# A nanobody against a Thiomicrospira STAS domain

The nanobody covered a largely helical surface of a STAS domain-containing protein from Thiomicrospira, where nonpolar side chains lay among polar and charged ones. All structures were modelled, and each outcome reflects a computed assessment of the interface, not a measured affinity.

Target sequence: MSSQVTLPENLTIHHINDHFAELKQSILSENENLVFDAGQIDSIDTSGLQMLLALVENLKSREVSFNWQNVNSTLKDNALNIGLVSQLQLQ

Starting nanobody: QVQLQESGGGLVQAGDSLRLSCAASGRAILSFDVGWFRQAPGKEREFVAASFLFIDYGDSVKGRFTISRNNAKNTVYLQMNSLKPEDTAVYYCVATDPFGPITETRAEDYDYWGQGTQVTVSS

This is the structural model for those sequences.
Amino acid sequence: MSSQVTLPENLTIHHINDHFAELKQSILSENENLVFDAGQIDSIDTSGLQMLLALVENLKSREVSFNWQNVNSTLKDNALNIGLVSQLQLQ
Amino acid sequence: QVQLQESGGGLVQAGDSLRLSCAASGRAILSFDVGWFRQAPGKEREFVAASFLFIDYGDSVKGRFTISRNNAKNTVYLQMNSLKPEDTAVYYCVATDPFGPITETRAEDYDYWGQGTQVTVSS
Repeated sequence: MSSQVTLPENLTIHHINDHFAELKQSILSENENLVFDAGQIDSIDTSGLQMLLALVENLKSREVSFNWQNVNSTLKDNALNIGLVSQLQLQ
Repeated sequence: QVQLQESGGGLVQAGDSLRLSCAASGRAILSFDVGWFRQAPGKEREFVAASFLFIDYGDSVKGRFTISRNNAKNTVYLQMNSLKPEDTAVYYCVATDPFGPITETRAEDYDYWGQGTQVTVSS
């Protein structure tokens, strides 16, 4: 059984603590498969990418598979700029 | 598992600057809550700085110290300006998984500790 996690519009330093708290709960309840929906992402900075990496590393450590849907240029370009495309599995 | 190794400590004069480095191995530190604590002789460990989603500083170092990262080198830095004799301490690089219940400023919240580097500030 898979679950979908919709990422919020603004993954930036000003909003990130609240987003991390909510997203932690969403992914900690998953044991099998998870889909990140990136379609709403309008802005992301280094703190947002750091949060996504922490989420992904948690899933990997628990052997929970995940993939992405609706990846846009905002997410992909910013992940590329700091070298996180492979670690986030955005290829 | 992450291993942390500090460097850059030494003996300096009051008013000088010093930059500490913490090289991490094993896992990418960008996904960890990382920071610095210090311990002066005969005192308890004191929170200096933390960086994960936000950067936070201990009251005694605000405005003088800056934490930063270089993700490509998997390295954390502590820039220490306007050093005072009361900054004399062993400085420890620390890290923990941010998925645990932590408050960032308590030493017991950090799972990984480096060996420490001595900073001595003479008057």

Residues are numbered sequentially along each chain, not by an antibody scheme. Initially, the binder's Leu30 (CDR1) and Phe52 (CDR2) made backbone hydrogen bonds to target Gln50, while its Leu53 (CDR2) and Phe99 (CDR3) both packed against target Phe20. Each step applied several binder mutations to the parent, meaning the best design so far.

## The loops around target Phe20

Step 1 put glycine in place of Ser31, phenylalanine in place of Leu53 and leucine in place of Gly100, and came out ahead in the prediction. Phe53 kept the leucine's contacts with target Ile16, Phe20, Gln50 and Met51 and added Ser47, perhaps through its larger surface. Gly31 gave up packing on target Leu53, and Leu100 found no steady partner. All three mutations were carried forward.

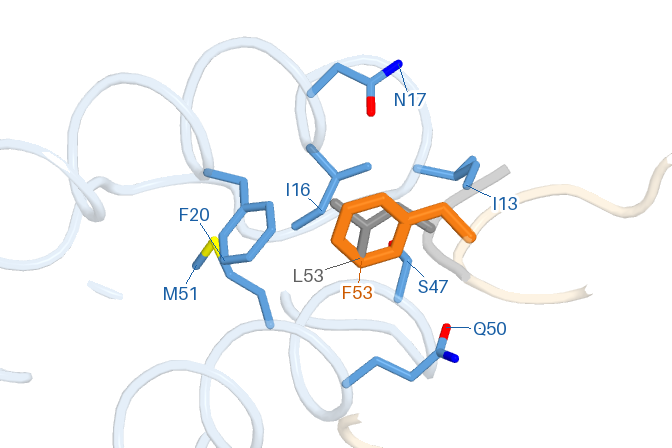
Phenylalanine in place of Leu53 near target Ile16, Phe20 and Met51, with the old side chain gray, the new one orange and target residues blue. Dashes in these pictures mark polar contacts in a single prediction; only those that persist from model to model count as bonds in the text.

With asparagine in place of both Phe53 and Asp97, and leucine in place of Phe99, step 2 fell far behind. No reliable pose emerged. Asp97 had lacked steady contacts, but a polar amide at 53 was probably a poor substitute for a ring against target Ile16 and Met51.

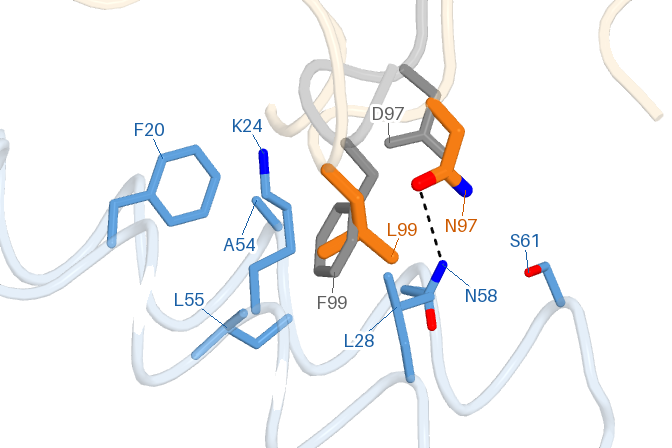
Leucine in place of Phe99 and asparagine in place of Asp97, near target Phe20, Leu55 and Asn58.

Step 3, with tyrosine in place of Phe53, leucine in place of Pro98 and serine in place of Phe99, also came out far behind. Its placement was uncertain. Phe99 had packed against target Phe20, Lys24, Ile27, Leu28, Ala54, Leu55 and Asn58, a mostly nonpolar pocket that serine would hardly fill.

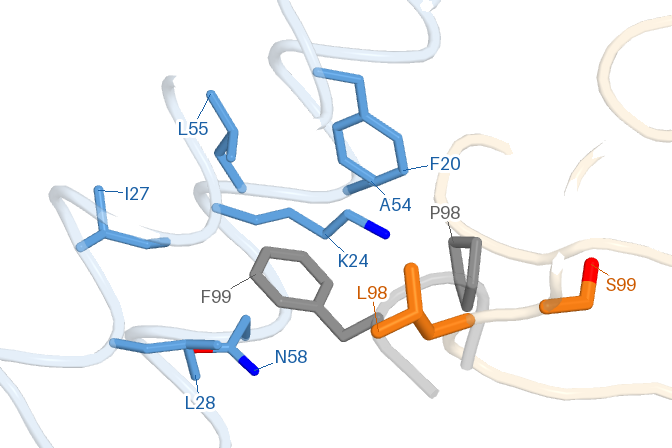
Leucine in place of Pro98 and serine in place of Phe99, overlaid on the parent's pose near target Phe20 and Leu55.

Serine in place of Phe53 and isoleucine in place of Phe99 left step 4 far behind, without a dependable pose. Serine removed nonpolar bulk, and isoleucine, though hydrophobic, branches near the backbone and may have fitted poorly.

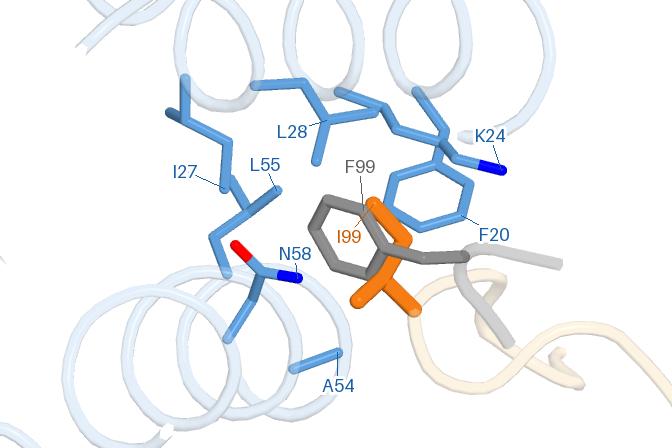
Isoleucine in place of Phe99, near target Phe20, Ile27 and Leu55.

Step 5 introduced glutamine in place of Leu30 and tyrosine in place of both Phe53 and Phe54; the prediction put it far behind. The binding geometry was unresolved. Each mutation added polarity at a nonpolar contact: Leu30 had met target Leu84, Phe53 target Met51, and Phe54 target Ile13.

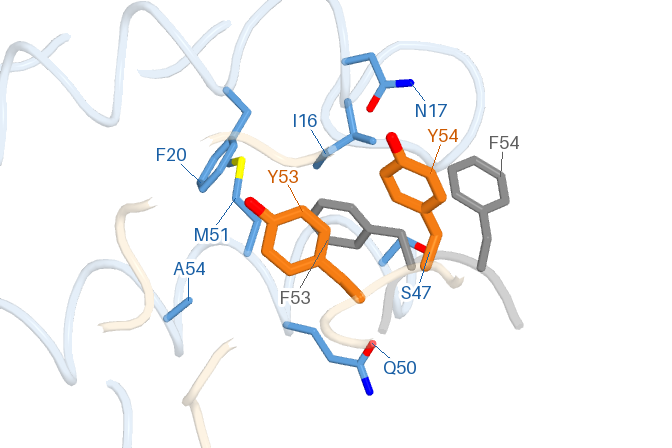
Tyrosine in place of Phe53 and Phe54, near target Ile16, Asn17 and Phe20.

Leucine in place of both Phe53 and Phe99, with serine in place of Phe54, brought step 6 out ahead. Both leucines retained the rings' partners, suggesting that neither site required aromaticity. Ser54 lost target Ile13 and only grazed Asn17. The binder's Asp97 gained packing and a hydrogen bond with target Asn58, while its Pro98 stopped packing on Phe20. This became the parent, which made Leu99 a less likely culprit in step 2.

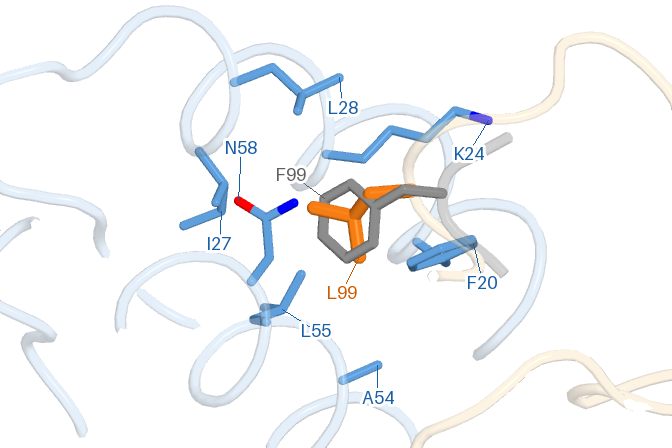
Leucine in place of Phe99, near target Phe20, Leu28 and Leu55.

## CDR1 and the rim of the site

Step 7 combined tyrosine in place of Gly31, glutamate in place of Asp97 and isoleucine in place of Leu100, and landed far behind. It could not be placed with confidence. Gly31 had skimmed target Gln50, Leu53 and Ala54, possibly leaving no room for a ring, and the longer glutamate may have disrupted the bond to target Asn58.

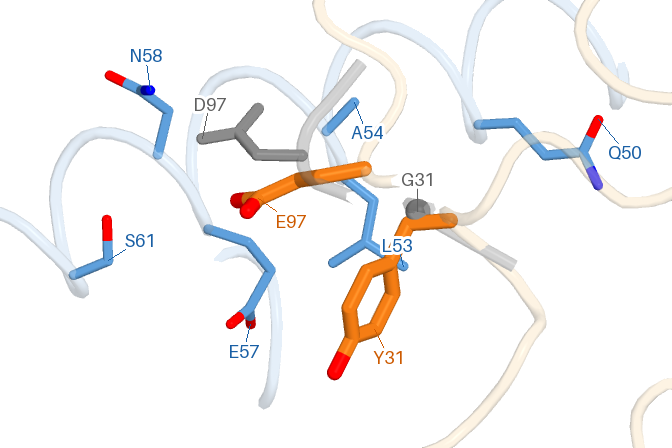
Tyrosine in place of Gly31 and glutamate in place of Asp97, near target Leu53, Ala54 and Asn58.

In step 8, lysine in place of Arg27, tyrosine in place of Leu30 and leucine in place of Ser54 came out behind. Tyr30 kept the leucine's contacts and added a hydrogen bond to the target Thr46 backbone, while Leu54 packed on target Ile13 and Asn17. However, Arg27's salt bridge to target Glu57 disappeared, as did Asp97's packing on target Asn58. These losses may have outweighed the gains.

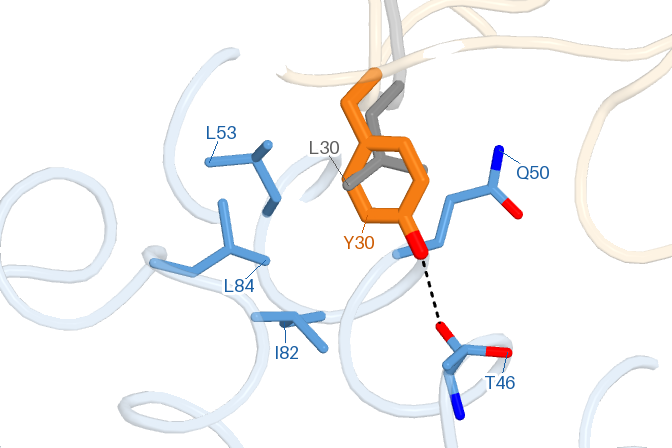
Tyrosine in place of Leu30, near target Thr46, Gln50 and Leu84.

Asparagine in place of Ala28 and leucine in place of Phe32 moved step 9 ahead in the prediction. Alanine had merely brushed target Gln87, whereas the asparagine amide hydrogen-bonded to it, and the new residue also packed on target Leu53. Position 32 had no steady contact before or after. Asn28 offered the likelier explanation, although it was not isolated, and both mutations were kept.

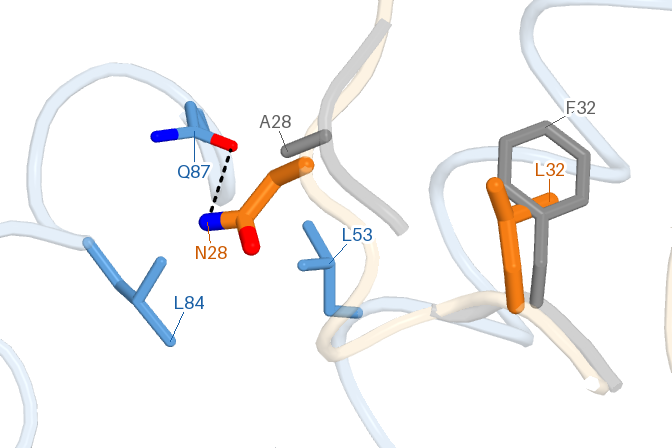
Asparagine in place of Ala28 and leucine in place of Phe32, with target Leu53, Leu84 and Gln87.

## The surface around target Gln50 and Ala54

Step 10 came out far behind with glutamine in place of Asn28, leucine in place of Phe52 and tyrosine in place of Leu99. No convincing pose formed. Phe52 had spanned target Phe20, Gln50 and Ala54, which leucine might cover less well, and Tyr99 would bring a hydroxyl into the nonpolar pocket.

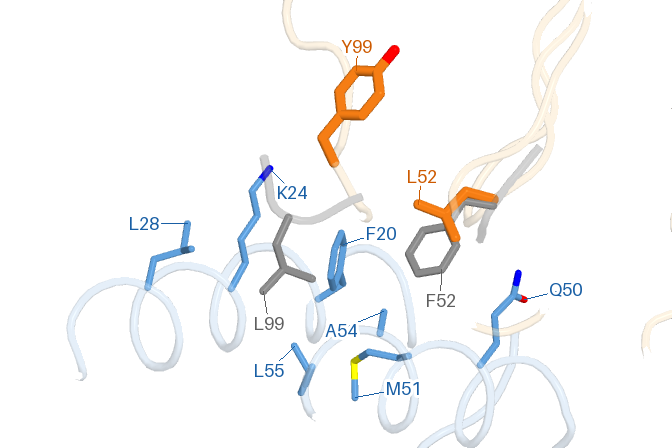
Tyrosine in place of Leu99 and leucine in place of Phe52, overlaid on the parent's pose near target Phe20 and Gln50.

Phenylalanine in place of Leu30, glutamate in place of Phe52 and leucine in place of Pro98 put step 11 far behind, with an uncertain pose. Burying a charge against target Phe20 and Ala54 was plausibly costly. Losing the rigid proline, which had rested on target Ala54, could also have loosened CDR3.

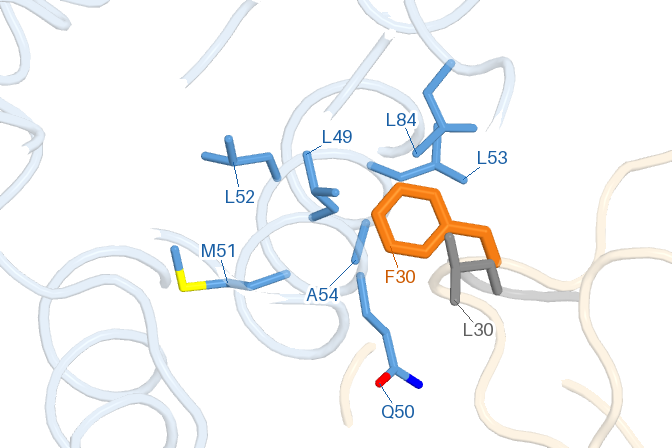
Phenylalanine in place of Leu30, overlaid on the parent's pose near target Gln50, Leu53 and Leu84.

Step 12 used tryptophan in place of Leu30, serine in place of Asp97 and aspartate in place of Leu99, and trailed far behind. No pose was trustworthy. Asp99 would put a carboxylate among target Ile27, Leu28 and Leu55, and Ser97 might not reach target Asn58.

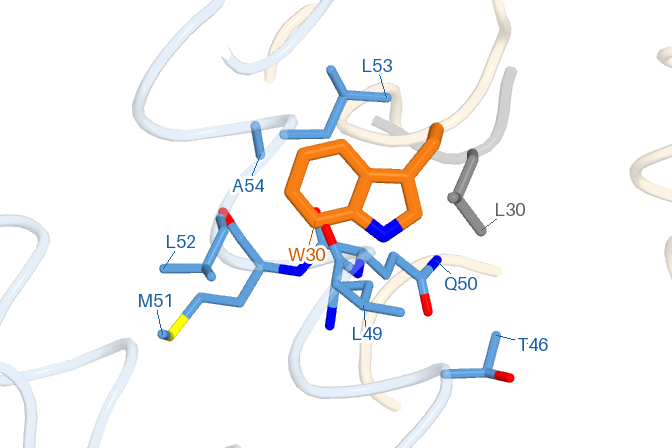
Tryptophan in place of Leu30, overlaid on the parent's pose near target Thr46, Gln50 and Leu53.

With leucine in place of Gly31 and tryptophan in place of both Pro98 and Leu99, step 13 was predicted far behind and lacked a reliable placement. All three mutations added bulk near target Ala54, so crowding was a reasonable suspect.

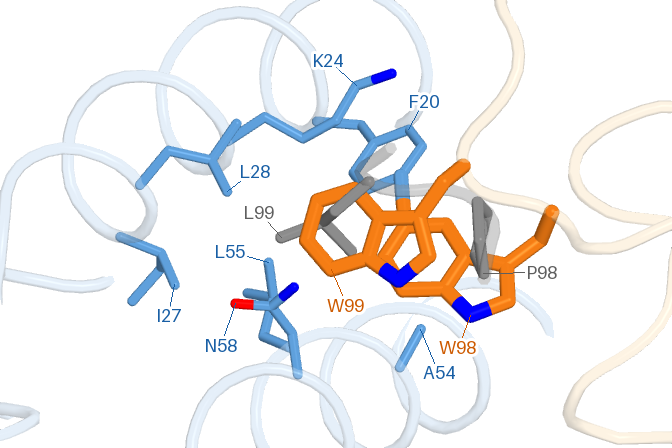
Tryptophan in place of Pro98 and Leu99, near target Phe20, Ala54 and Leu55.

## CDR3 and its neighboring loops

Step 14 placed valine in place of Pro101, glutamate in place of Ile102 and proline in place of Ala107, and came out ahead. None of these positions had held a steady contact, and afterwards only Val101 lightly touched target Lys24. The contacts did not explain the gain. All three mutations passed into the parent.

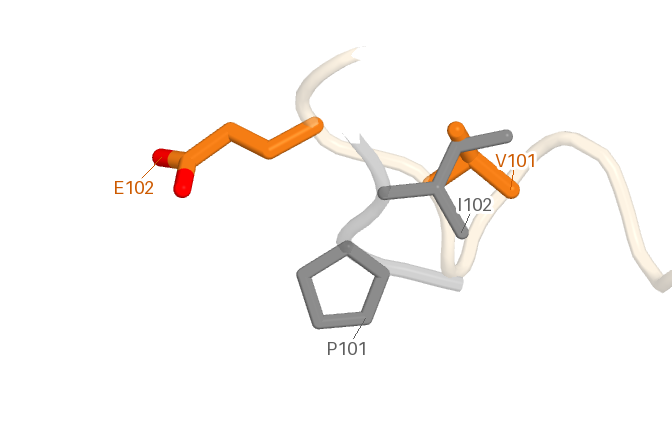
Valine in place of Pro101 and glutamate in place of Ile102, with no target residue close enough to draw.

Isoleucine in place of Leu30, aspartate in place of Leu53 and glutamine in place of Pro98 sent step 15 far behind. The pose was indeterminate. Asp53 probably paid a desolvation penalty where leucine had packed on target Ile16, Phe20 and Met51.

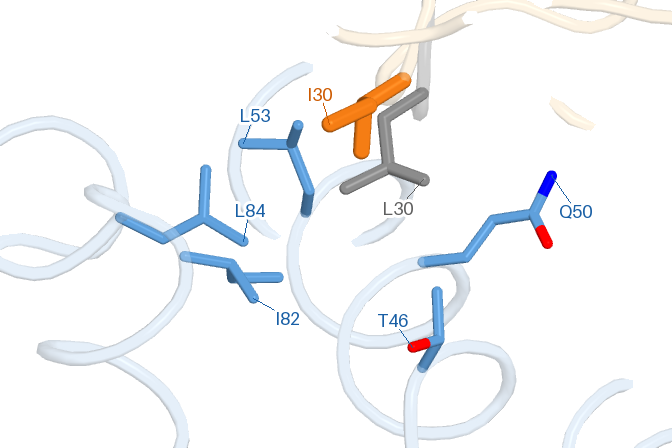
Isoleucine in place of Leu30, overlaid on the parent's pose near target Gln50, Leu53 and Leu84.

Step 16, carrying glutamine in place of Leu53 and tyrosine in place of Leu99, came out far behind with no dependable pose. Both mutations brought polar groups to the hydrophobic sites flanking target Phe20, and either could have been responsible.

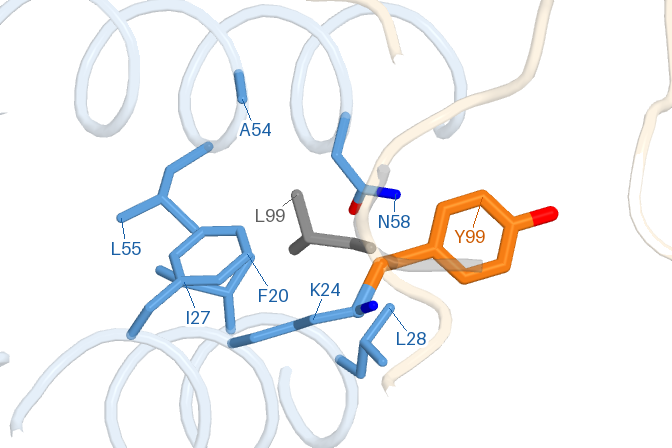
Tyrosine in place of Leu99, near target Phe20, Ile27 and Leu55.

In step 17, proline in place of Leu30, phenylalanine in place of Leu53 and glycine in place of Ser54 fell far behind in the prediction. Phe53 largely preserved its site's packing, and Gly54 had no steady contact. Pro30, however, packed only on target Leu53, losing Leu84 and the backbone bond to Gln50. The binder's Phe52 also lost its bond to Gln50, though Phe53 gained one, and its Asn28 switched from target Gln87 to Glu57. Proline, rigid and lacking a backbone NH, may have displaced CDR1.

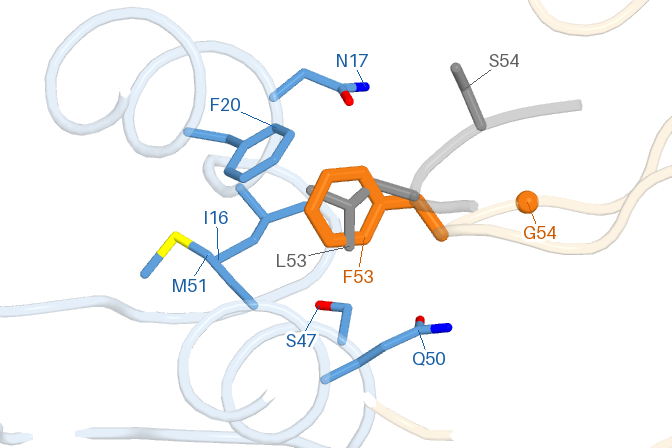
Phenylalanine in place of Leu53 and glycine in place of Ser54, near target Ile16, Phe20 and Gln50.

## What the predictions favored

The best design came from step 14. It had a confidently modelled interface and came out far ahead of the starting nanobody.

Final nanobody: QVQLQESGGGLVQAGDSLRLSCAASGRNILGLDVGWFRQAPGKEREFVAASFLSIDYGDSVKGRFTISRNNAKNTVYLQMNSLKPEDTAVYYCVATDPLLVETETRPEDYDYWGQGTQVTVSS

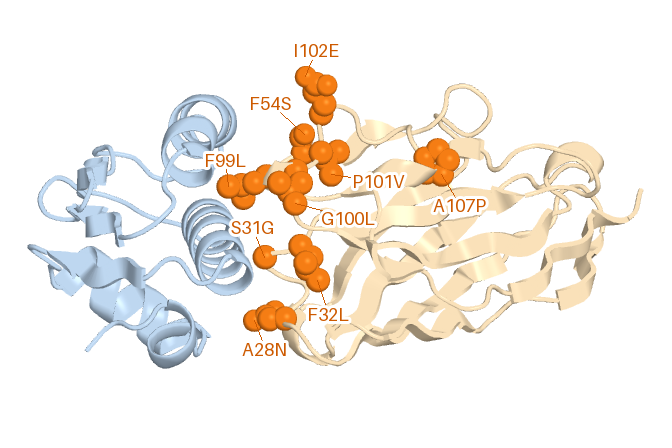
The final complex, with the target pale blue, the binder pale orange and side chains that differ from the start shown as orange spheres.

No mutation was tested alone, so these preferences remain inferences. The predictions favored leucine, and accepted phenylalanine, at binder positions 53 and 99, the former against target Ile16, Phe20 and Met51, the latter in the pocket lined by Phe20, Ile27, Leu28 and Leu55. The binder's Leu30 and Phe52 added nonpolar packing and backbone bonds to target Gln50. Around this core, the favored polar pairs were binder Arg27 with target Glu57, binder Asn28 with target Gln87, and binder Asp97 with target Asn58.

The predictions argued for avoiding polar or charged side chains, including tyrosine, at binder positions 53 and 99, and isoleucine or tryptophan at 99. They also disfavored bulky residues at 31 and every replacement tried for the binder's Leu30, Phe52 and Pro98.